# Mutating a minibinder against a DUF4238 domain-containing protein

The target, a DUF4238 domain-containing protein from Pseudomonadota (possibly one domain of it): MTVLPRLILLHKQATSGRVRFLCPGSGVVAFKPLPALSALRDEDYSPTIQFHPTAVVREAEIQLGLAEGAIEPVADFQAWVDTPEGDLPVLLAAFVGIDPPFAAAERIHARFIAITESRQLSELERNLLRRAYEHVLG

The starting 68-residue binder: NILKKILSPEEKEEVLKEASKGGKFEPLSELLAKFYRKYRKKLGKEERDKLMDSILGPADAFRDFLNQ

Predicted structure:
């Protein structure tokens, strides 16, 4: 059984280091909610399976109406979510450009949120964002 | 509180000013996120975790962090 990874999509502003996450609907794992009864695996959970992000990144570009190359994978990030249907890998990718693609987000009724705006998210997604935020800050 | 030791006098005054503005949690939270980015490599893991918990958590946890 092949399980496709999901993405967290972000923009990091070069001048300030401010990070914004794409939030489609009420969550930040693009483009639909995680399954019910999901739980985030520990940071040290590291199965040997590696996922190549190219296909899921291209799907995200298509869903947002963006040109190829508009989103780049963020290396060395992988989180695992325990779901009723099995482990779900979550990868990280970033929008290329000086500004977030606000128009693309508006077209799909999504918004960008800063880390400081994540309190309304589930505990699972807040923890995912914390990991992603710390990862891209290096 | 390690931020009290690391922040400049001007930065401490920024924190106090934002903290005193009642009802404006988001500007203070953004100020702390800025300091997290600026100083994260000088903080130990425990202090980084506590600061991030304050940034992500309810206003009470944040206020408790400043008072440590």
């Amino acid at each position: 059984m092949t399980v496709l990874p999901r993405l967290i999509l972000l923009h990091k502003q070069a001048t300030s280091g401010r990070v914004r996450f794409l939030c489609p609907g009420s969550g930040v794992v693009a483009f639909k909610p995680l399954p019910a009864l999901s739980a985030l695996r520990d940071e040290d959970y590291s199965p040997t399976i590696q996922f190549h992000p190219t296909a899921v990144v291209r799907e995200a570009e298509i869903q947002l109406g963006l040109a190829e190359g508009a989103i780049e994978p963020v290396a060395d990030f992988q989180a695992w979510v325990d779901t009723p249907e099995g482990d779900l890998p979550v990868l990280l990718a970033a929008f290329v450009g000086i500004d977030p693609p606000f128009a693309a987000a508006e077209r799909i009724h999504a918004r960008f949120i800063a880390i400081t705006e994540s309190r309304q998210l589930s505990e699972l997604e807040r923890n995912l964002l914390r990991r992603a935020y710390e990862h891209v800050l290096g | 509180n390690i931020l009290k030791k690391i922040l400049s006098p001007e930065e401490k005054e920024e924190v106090l000013k934002e903290a005193s503005k009642g009802g404006k949690f988001e500007p203070l939270s953004e100020l702390l996120a800025k300091f997290y980015r600026k100083y994260r490599k000088k903080l130990g893991k425990e202090e980084r975790d506590k600061l991030m918990d304050s940034i992500l958590g309810p206003a009470d946890a944040f206020r408790d962090f400043l008072n440590q």

The site includes the target's strand residues G17 and R18, helical I115, T116 and R119, and a final stretch bearing R130, Y133, E134, L137 and G138. It mixes charged groups with nonpolar surface, and the binder meets it mainly through helices 3 and 4. Every structure and outcome here comes from comparing computer predictions, with nothing measured. Each variant is built from the current lead and judged against it.

## D49W, M52D and D53Y

What follows from these three mutations in helix 4?

Computed binding goes down, and the starting design stays the lead. Binder D49 and D53 form salt bridges with target R130, while binder M52 rests against target R130 and Y133. The variant has no reliable placement, plausibly because both acids give way to bulky rings and a nonpolar contact becomes charged.

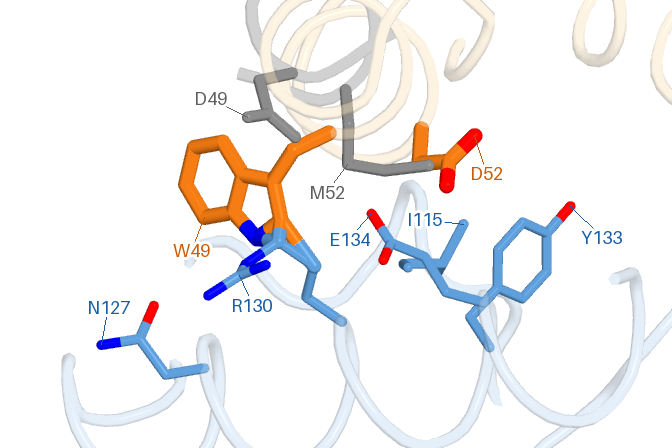
D49W and M52D near target R130, Y133 and E134, with old side chains gray, new ones orange and target residues blue. These views use one predicted model apiece and draw its polar contacts as dashes; only those that persist from model to model count as bonds in the text.

## A33E, R37I and L56F

How does the binder respond to a new acid and two nonpolar replacements?

Computed binding holds about level, so none is kept. Binder position 33, previously just grazing the target, gains a salt bridge to target R18 and a hydrogen bond to target V19's backbone. Binder I37 still touches target G17 and L137 but loses arginine's contacts with target S16 and R18. Binder F56 adds contact with target S118. Gains and losses may cancel.

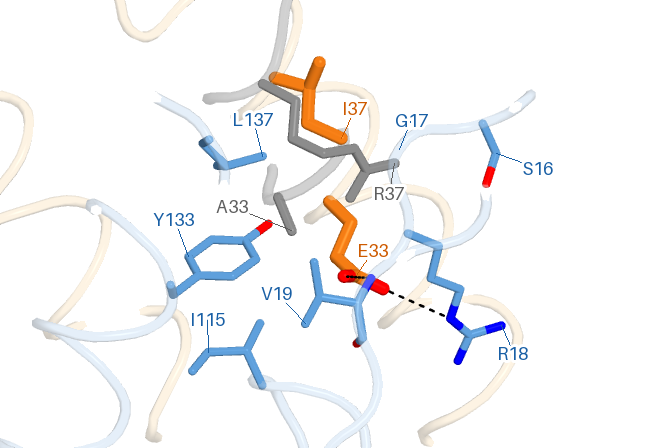
R37I and A33E beside target S16, R18, V19 and L137.

## E26Q

What happens when an acid in helix 3 becomes an amide?

Computed binding goes up, and E26Q joins the current lead. Binder E26 only brushes target T116 and E117, whereas Q26 lies against target T116 and hydrogen-bonds to it. Glutamine can donate as well as accept hydrogen bonds, and shedding a negative charge near target E117 may help in this pose.

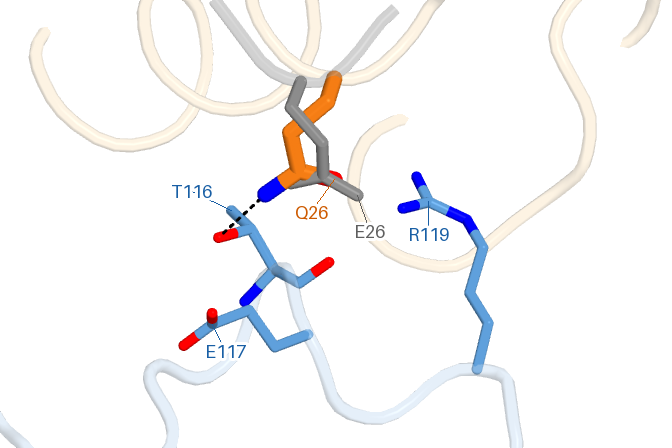
E26Q beside target T116, E117 and R119.

## R37M

What does methionine do in place of this helix 3 arginine?

It sends computed binding down and is dropped. Binder R37 hydrogen-bonds to the backbone of target S16 and leans on target G17, R18 and L137. Methionine cannot donate that bond, which may matter in this setting, though the variant's position is too uncertain to show new contacts.

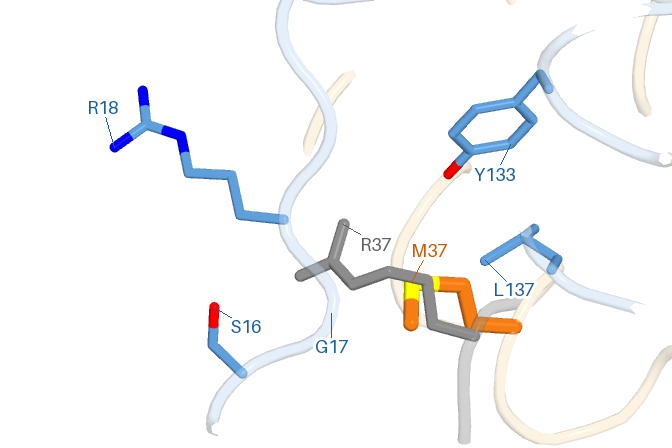
R37M beside target S16, G17, R18 and L137.

## Q26E, K34E and L56I

How do two glutamates and a leucine isomer fare together?

There is little change in computed binding, and the lead stands. Binder position 26 lets go of target T116, and position 34 has no lasting contact either way. Binder I56 keeps target I115 but loses leucine's contacts with target R130 and R119. The contacts do not explain why these losses cost so little.

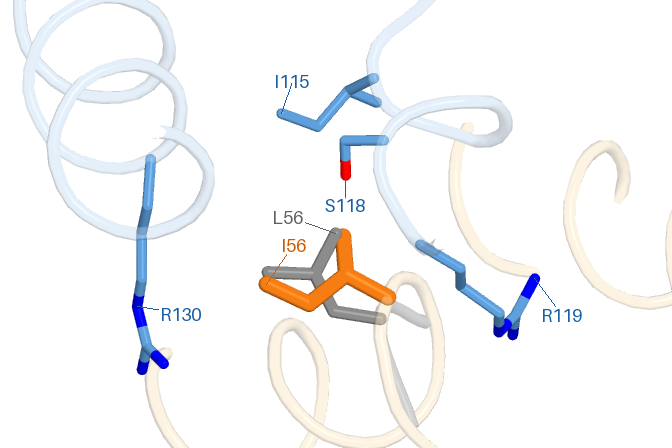
L56I among target I115, S118, R119 and R130.

## D49W

What is the effect of this tryptophan on its own?

Down goes computed binding, and D49 stays. This binder aspartate holds target R130 through a salt bridge and a backbone hydrogen bond, despite sitting near the like-charged target E134. With tryptophan, no dependable complex emerges. A small acid seems to suit this spot better than a large ring.

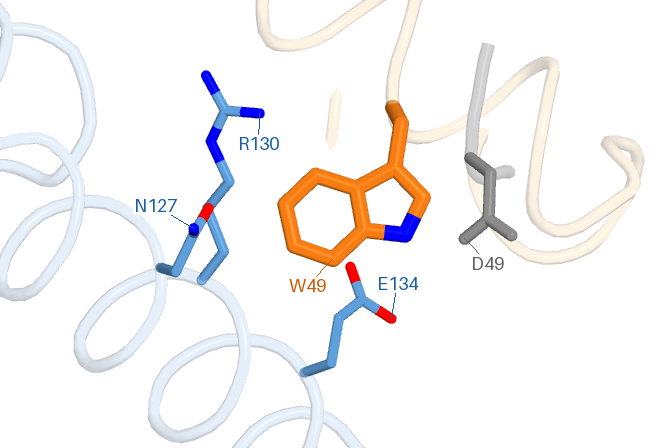
D49W near target N127, R130 and E134.

## F25Q, Q26P, D49N and D53E

What comes of mutating both contact helices this way?

Computed binding goes down sharply, and the set is discarded. In the lead, binder F25 rests on target R119, Q26 bonds to target T116, and D49 and D53 pair with target R130. Proline could strain helix 3, asparagine removes a charge, and glutamate lengthens an acid. With no trustworthy pose, the causes cannot be separated.

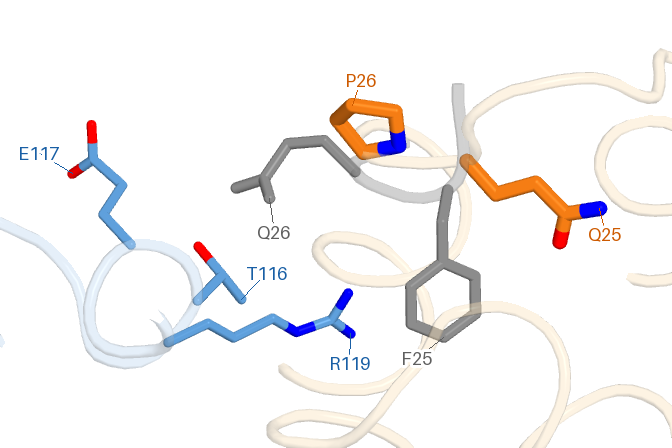
Q26P and F25Q near target T116, E117 and R119.

## E30A

What happens when this helix 3 glutamate is trimmed to alanine?

The result is a steep drop in computed binding, so E30 remains. Binder E30 hydrogen-bonds to and touches target T116 in the current lead, and it paired with target R18 in the starting design. Alanine can make neither polar interaction, and the model no longer places the binder with assurance. A long polar side chain appears important here.

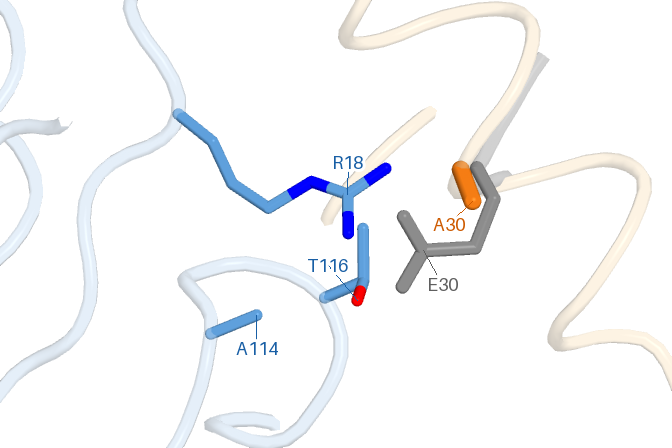
E30A near target R18, A114 and T116.

## Q26E, K34E and G57N

How do these two glutamates behave alongside a loop asparagine?

Computed binding stays roughly where it was, and nothing is adopted. Binder E26 loses target T116 and merely skims target R119, while position 34 stays out of contact. Binder N57 lacks glycine's backbone bond to target R119, and binder F25, I55 and L56 also release that arginine. The level outcome suggests these links are dispensable, at least in this combination.

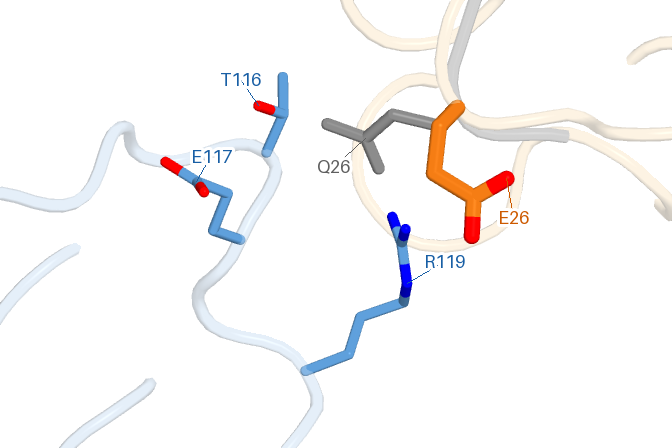
Q26E beside target T116, E117 and R119.

## F25L, K41Y, D49P and D53Q

Where do these four mutations take the design?

They drive computed binding far down and are left behind. Binder D49 and D53 lose the charges that complement target R130, and proline may distort helix 4. Binder F25, which lies against target R119, shrinks, while K41 has no persistent contact to lose. No convincing pose results, so blame is uncertain.

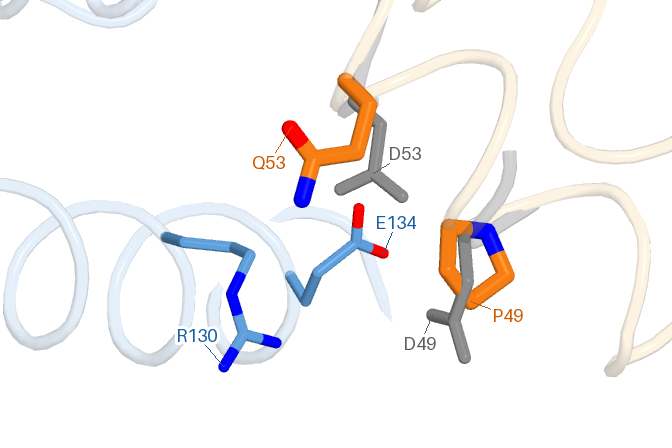
D49P and D53Q near target R130 and E134.

## S54A, L56I and G57N

What do three mutations around the end of helix 4 do?

Computed binding goes up markedly, and all three enter the current lead. Binder A54 gives up serine's faint contact with target R119, I56 sits against target I115 and R130, and N57 hydrogen-bonds to target R119 in place of glycine's backbone bond.

The pose also shifts. Binder A33 now meets target L137, R40 settles against target G138, and R37 approaches the like-charged target K12. Binder F25 stops packing against target R119, as do Q26 and S29 against target T116. Alanine favors helices and isoleucine suits a nonpolar neighbor, but no single mutation can take the credit. L56I and G57N each appeared earlier in sets that brought no gain.

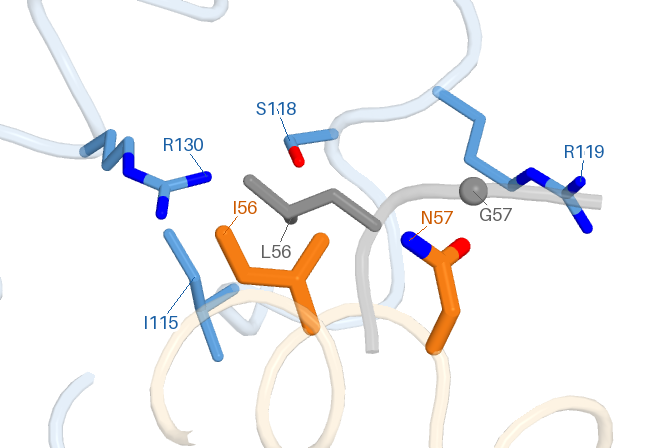
L56I and G57N among target I115, S118, R119 and R130.

## R37M

How does this mutation fare in the shifted pose?

Computed binding goes down heavily, and the lead keeps R37. That binder arginine now touches target L137 and hydrogen-bonds to its backbone. Methionine retains the touch and removes the like charge near target K12, but the bond disappears, as does binder A33's contact with target L137. In this background, the losses apparently dominate.

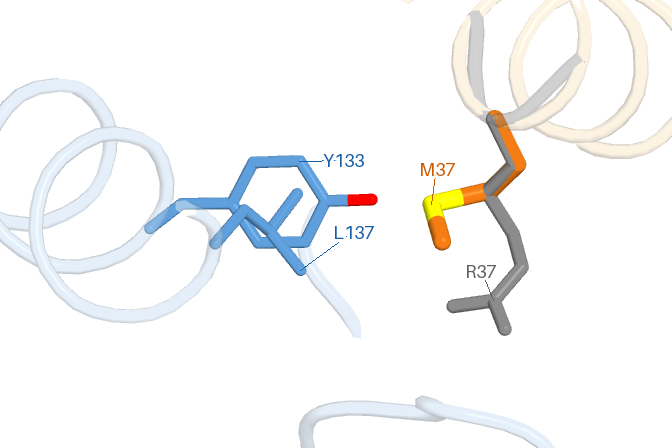
R37M near target Y133 and L137, with the old binder laid onto the new pose.

## K34E

What does this charge reversal in helix 3 do alone?

It takes computed binding down and is not retained. Neither side chain at binder position 34 contacts the target consistently, yet the pose moves. Binder S29 and E30 engage target T116, while binder A33 leaves target L137 and M52 leaves target E134. The effect looks indirect and dependent on context, since two earlier sets containing K34E were neutral.

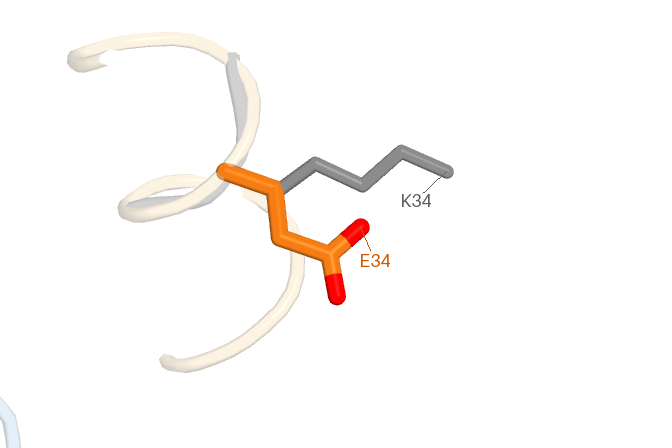
K34E, with the old binder laid onto the new pose and no target residue close enough to draw.

## I6A, K34E and R37M

What happens when a helix 1 mutation accompanies these two in helix 3?

A large fall in computed binding leaves the lead unchanged. Binder position 6 stays off the interface, and E34 picks up contact with target S16. Binder M37 again touches target L137 without the backbone bond, and binder A33 loses that leucine. The pattern resembles R37M alone.

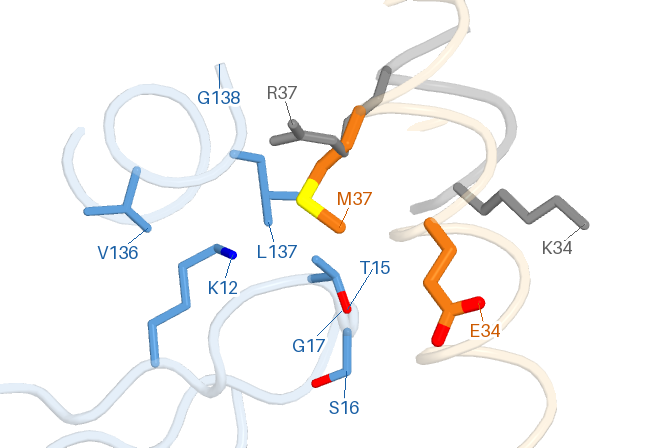
R37M and K34E near target K12, S16, G17 and L137.

## F35L, R37M and R40V

How does helix 3 fare with these three nonpolar replacements?

Computed binding goes down substantially, and none carries forward. Binder F35 has no regular target contact, but R37 and R40 hydrogen-bond to the backbones of target L137 and G138, respectively. Neither replacement can make such a side-chain bond, which may be why the variant finds no clear position.

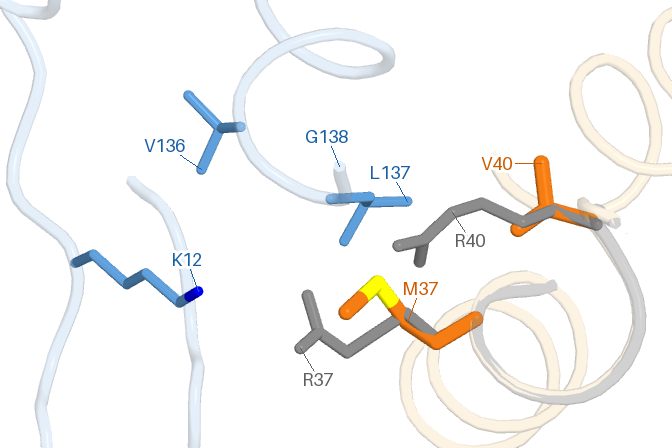
R37M and R40V near target L137 and G138, with the variant laid onto the earlier design's pose.

## Q26M, E30N, D49L and N57I

What results from replacing four polar residues across the interface?

Computed binding plunges, and the lead stays. In it, binder Q26 hydrogen-bonds to target T116, E30 forms a salt bridge with target R18, D49 makes a backbone bond with target R130, and N57 bonds to target R119. The variant's placement is doubtful, probably because so much polar character is lost together.

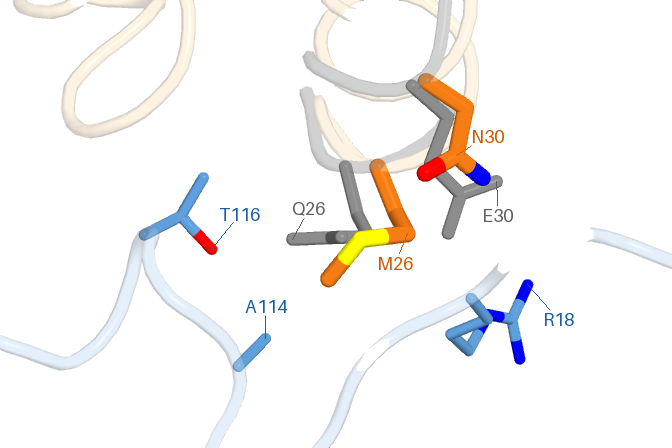
Q26M and E30N near target R18, A114 and T116, with the variant laid onto the earlier design's pose.

## A19G, Q26E, R37M and E46K

What do these mutations, spread over three helices, do together?

Computed binding goes up, and all four pass into the current lead. Binder E26 preserves the hydrogen bond to target T116. Binder M37 touches target L137, losing both the backbone bond and the like charge near target K12, and binder A33 again leaves target L137. Binder positions 19 and 46 make no sustained target contact before or after.

These contacts do not explain the gain, since R37M alone lowered computed binding from the same lead. Its companions may alter the binder's shape or charge distribution, but their effects are not isolated.

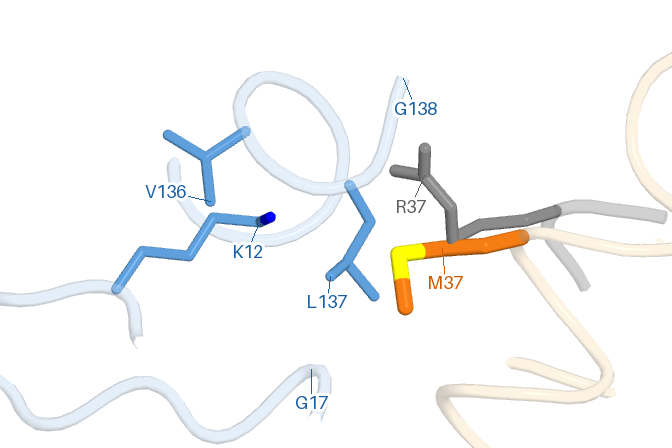
R37M beside target K12, G17, L137 and G138.

## R40V

What does valine do in place of helix 3's arginine at position 40?

It brings computed binding down a long way, so R40 stays. Binder R40 lies against target G138 and hydrogen-bonds to its backbone, while the short, nonpolar valine loses contact. Binder A33 regains target L137 and D49 regains its salt bridge with target R130, but these evidently do not compensate. Arginine's reach and donor groups seem well suited to the end of the target chain.

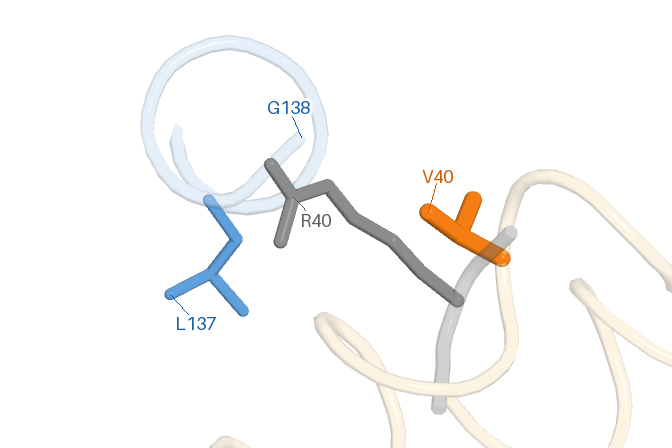
R40V beside target L137 and G138.

## The final design

The best design overall is the variant made with A19G, Q26E, R37M and E46K: NILKKILSPEEKEEVLKEGSKGGKFEPLSELLAKFYMKYRKKLGKKERDKLMDAIINPADAFRDFLNQ

It differs from the start by A19G, R37M, E46K, S54A, L56I and G57N, with position 26 back at glutamate. Its computed binding is far above the starting design's, and its interface is predicted with confidence.

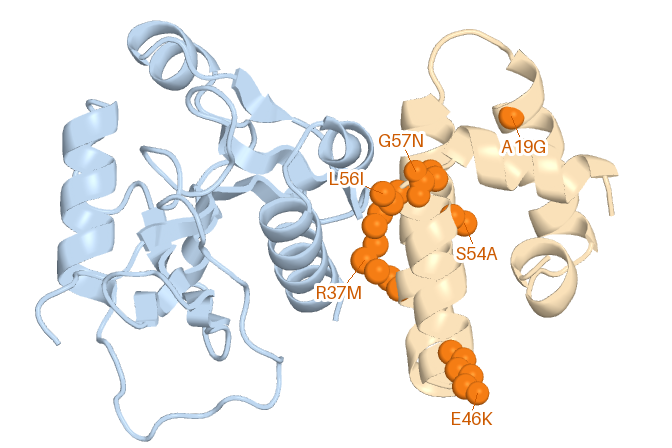
The final complex, with the target pale blue, the binder pale orange and side chains that differ from the start as orange spheres.

## What this target wants from a binder

The predictions favor polar anchors around a nonpolar patch. Single mutations give the clearest support to three binder residues: E30, a long acid facing target R18; R40, a long hydrogen-bond donor reaching target G138; and D49, a small acid beside target R130. Binder D53 also pairs with target R130, though it is never mutated alone.

For packing, the modelled interface uses large, mostly nonpolar side chains: binder Y36 and M37 on target L137, M52 and I55 on target Y133, and I56 on target I115. Binder glutamate or glutamine at 26 can hydrogen-bond to target T116, and binder N57 bonds to target R119. The largest gain comes with S54A, L56I and G57N together.

The predictions argue against alanine at binder position 30, valine at 40, tryptophan at 49, and sets that strip several polar anchors or put proline in the contact helices. They also disfavor K34E or R37M alone, since methionine at 37 accompanies a gain only alongside A19G, Q26E and E46K.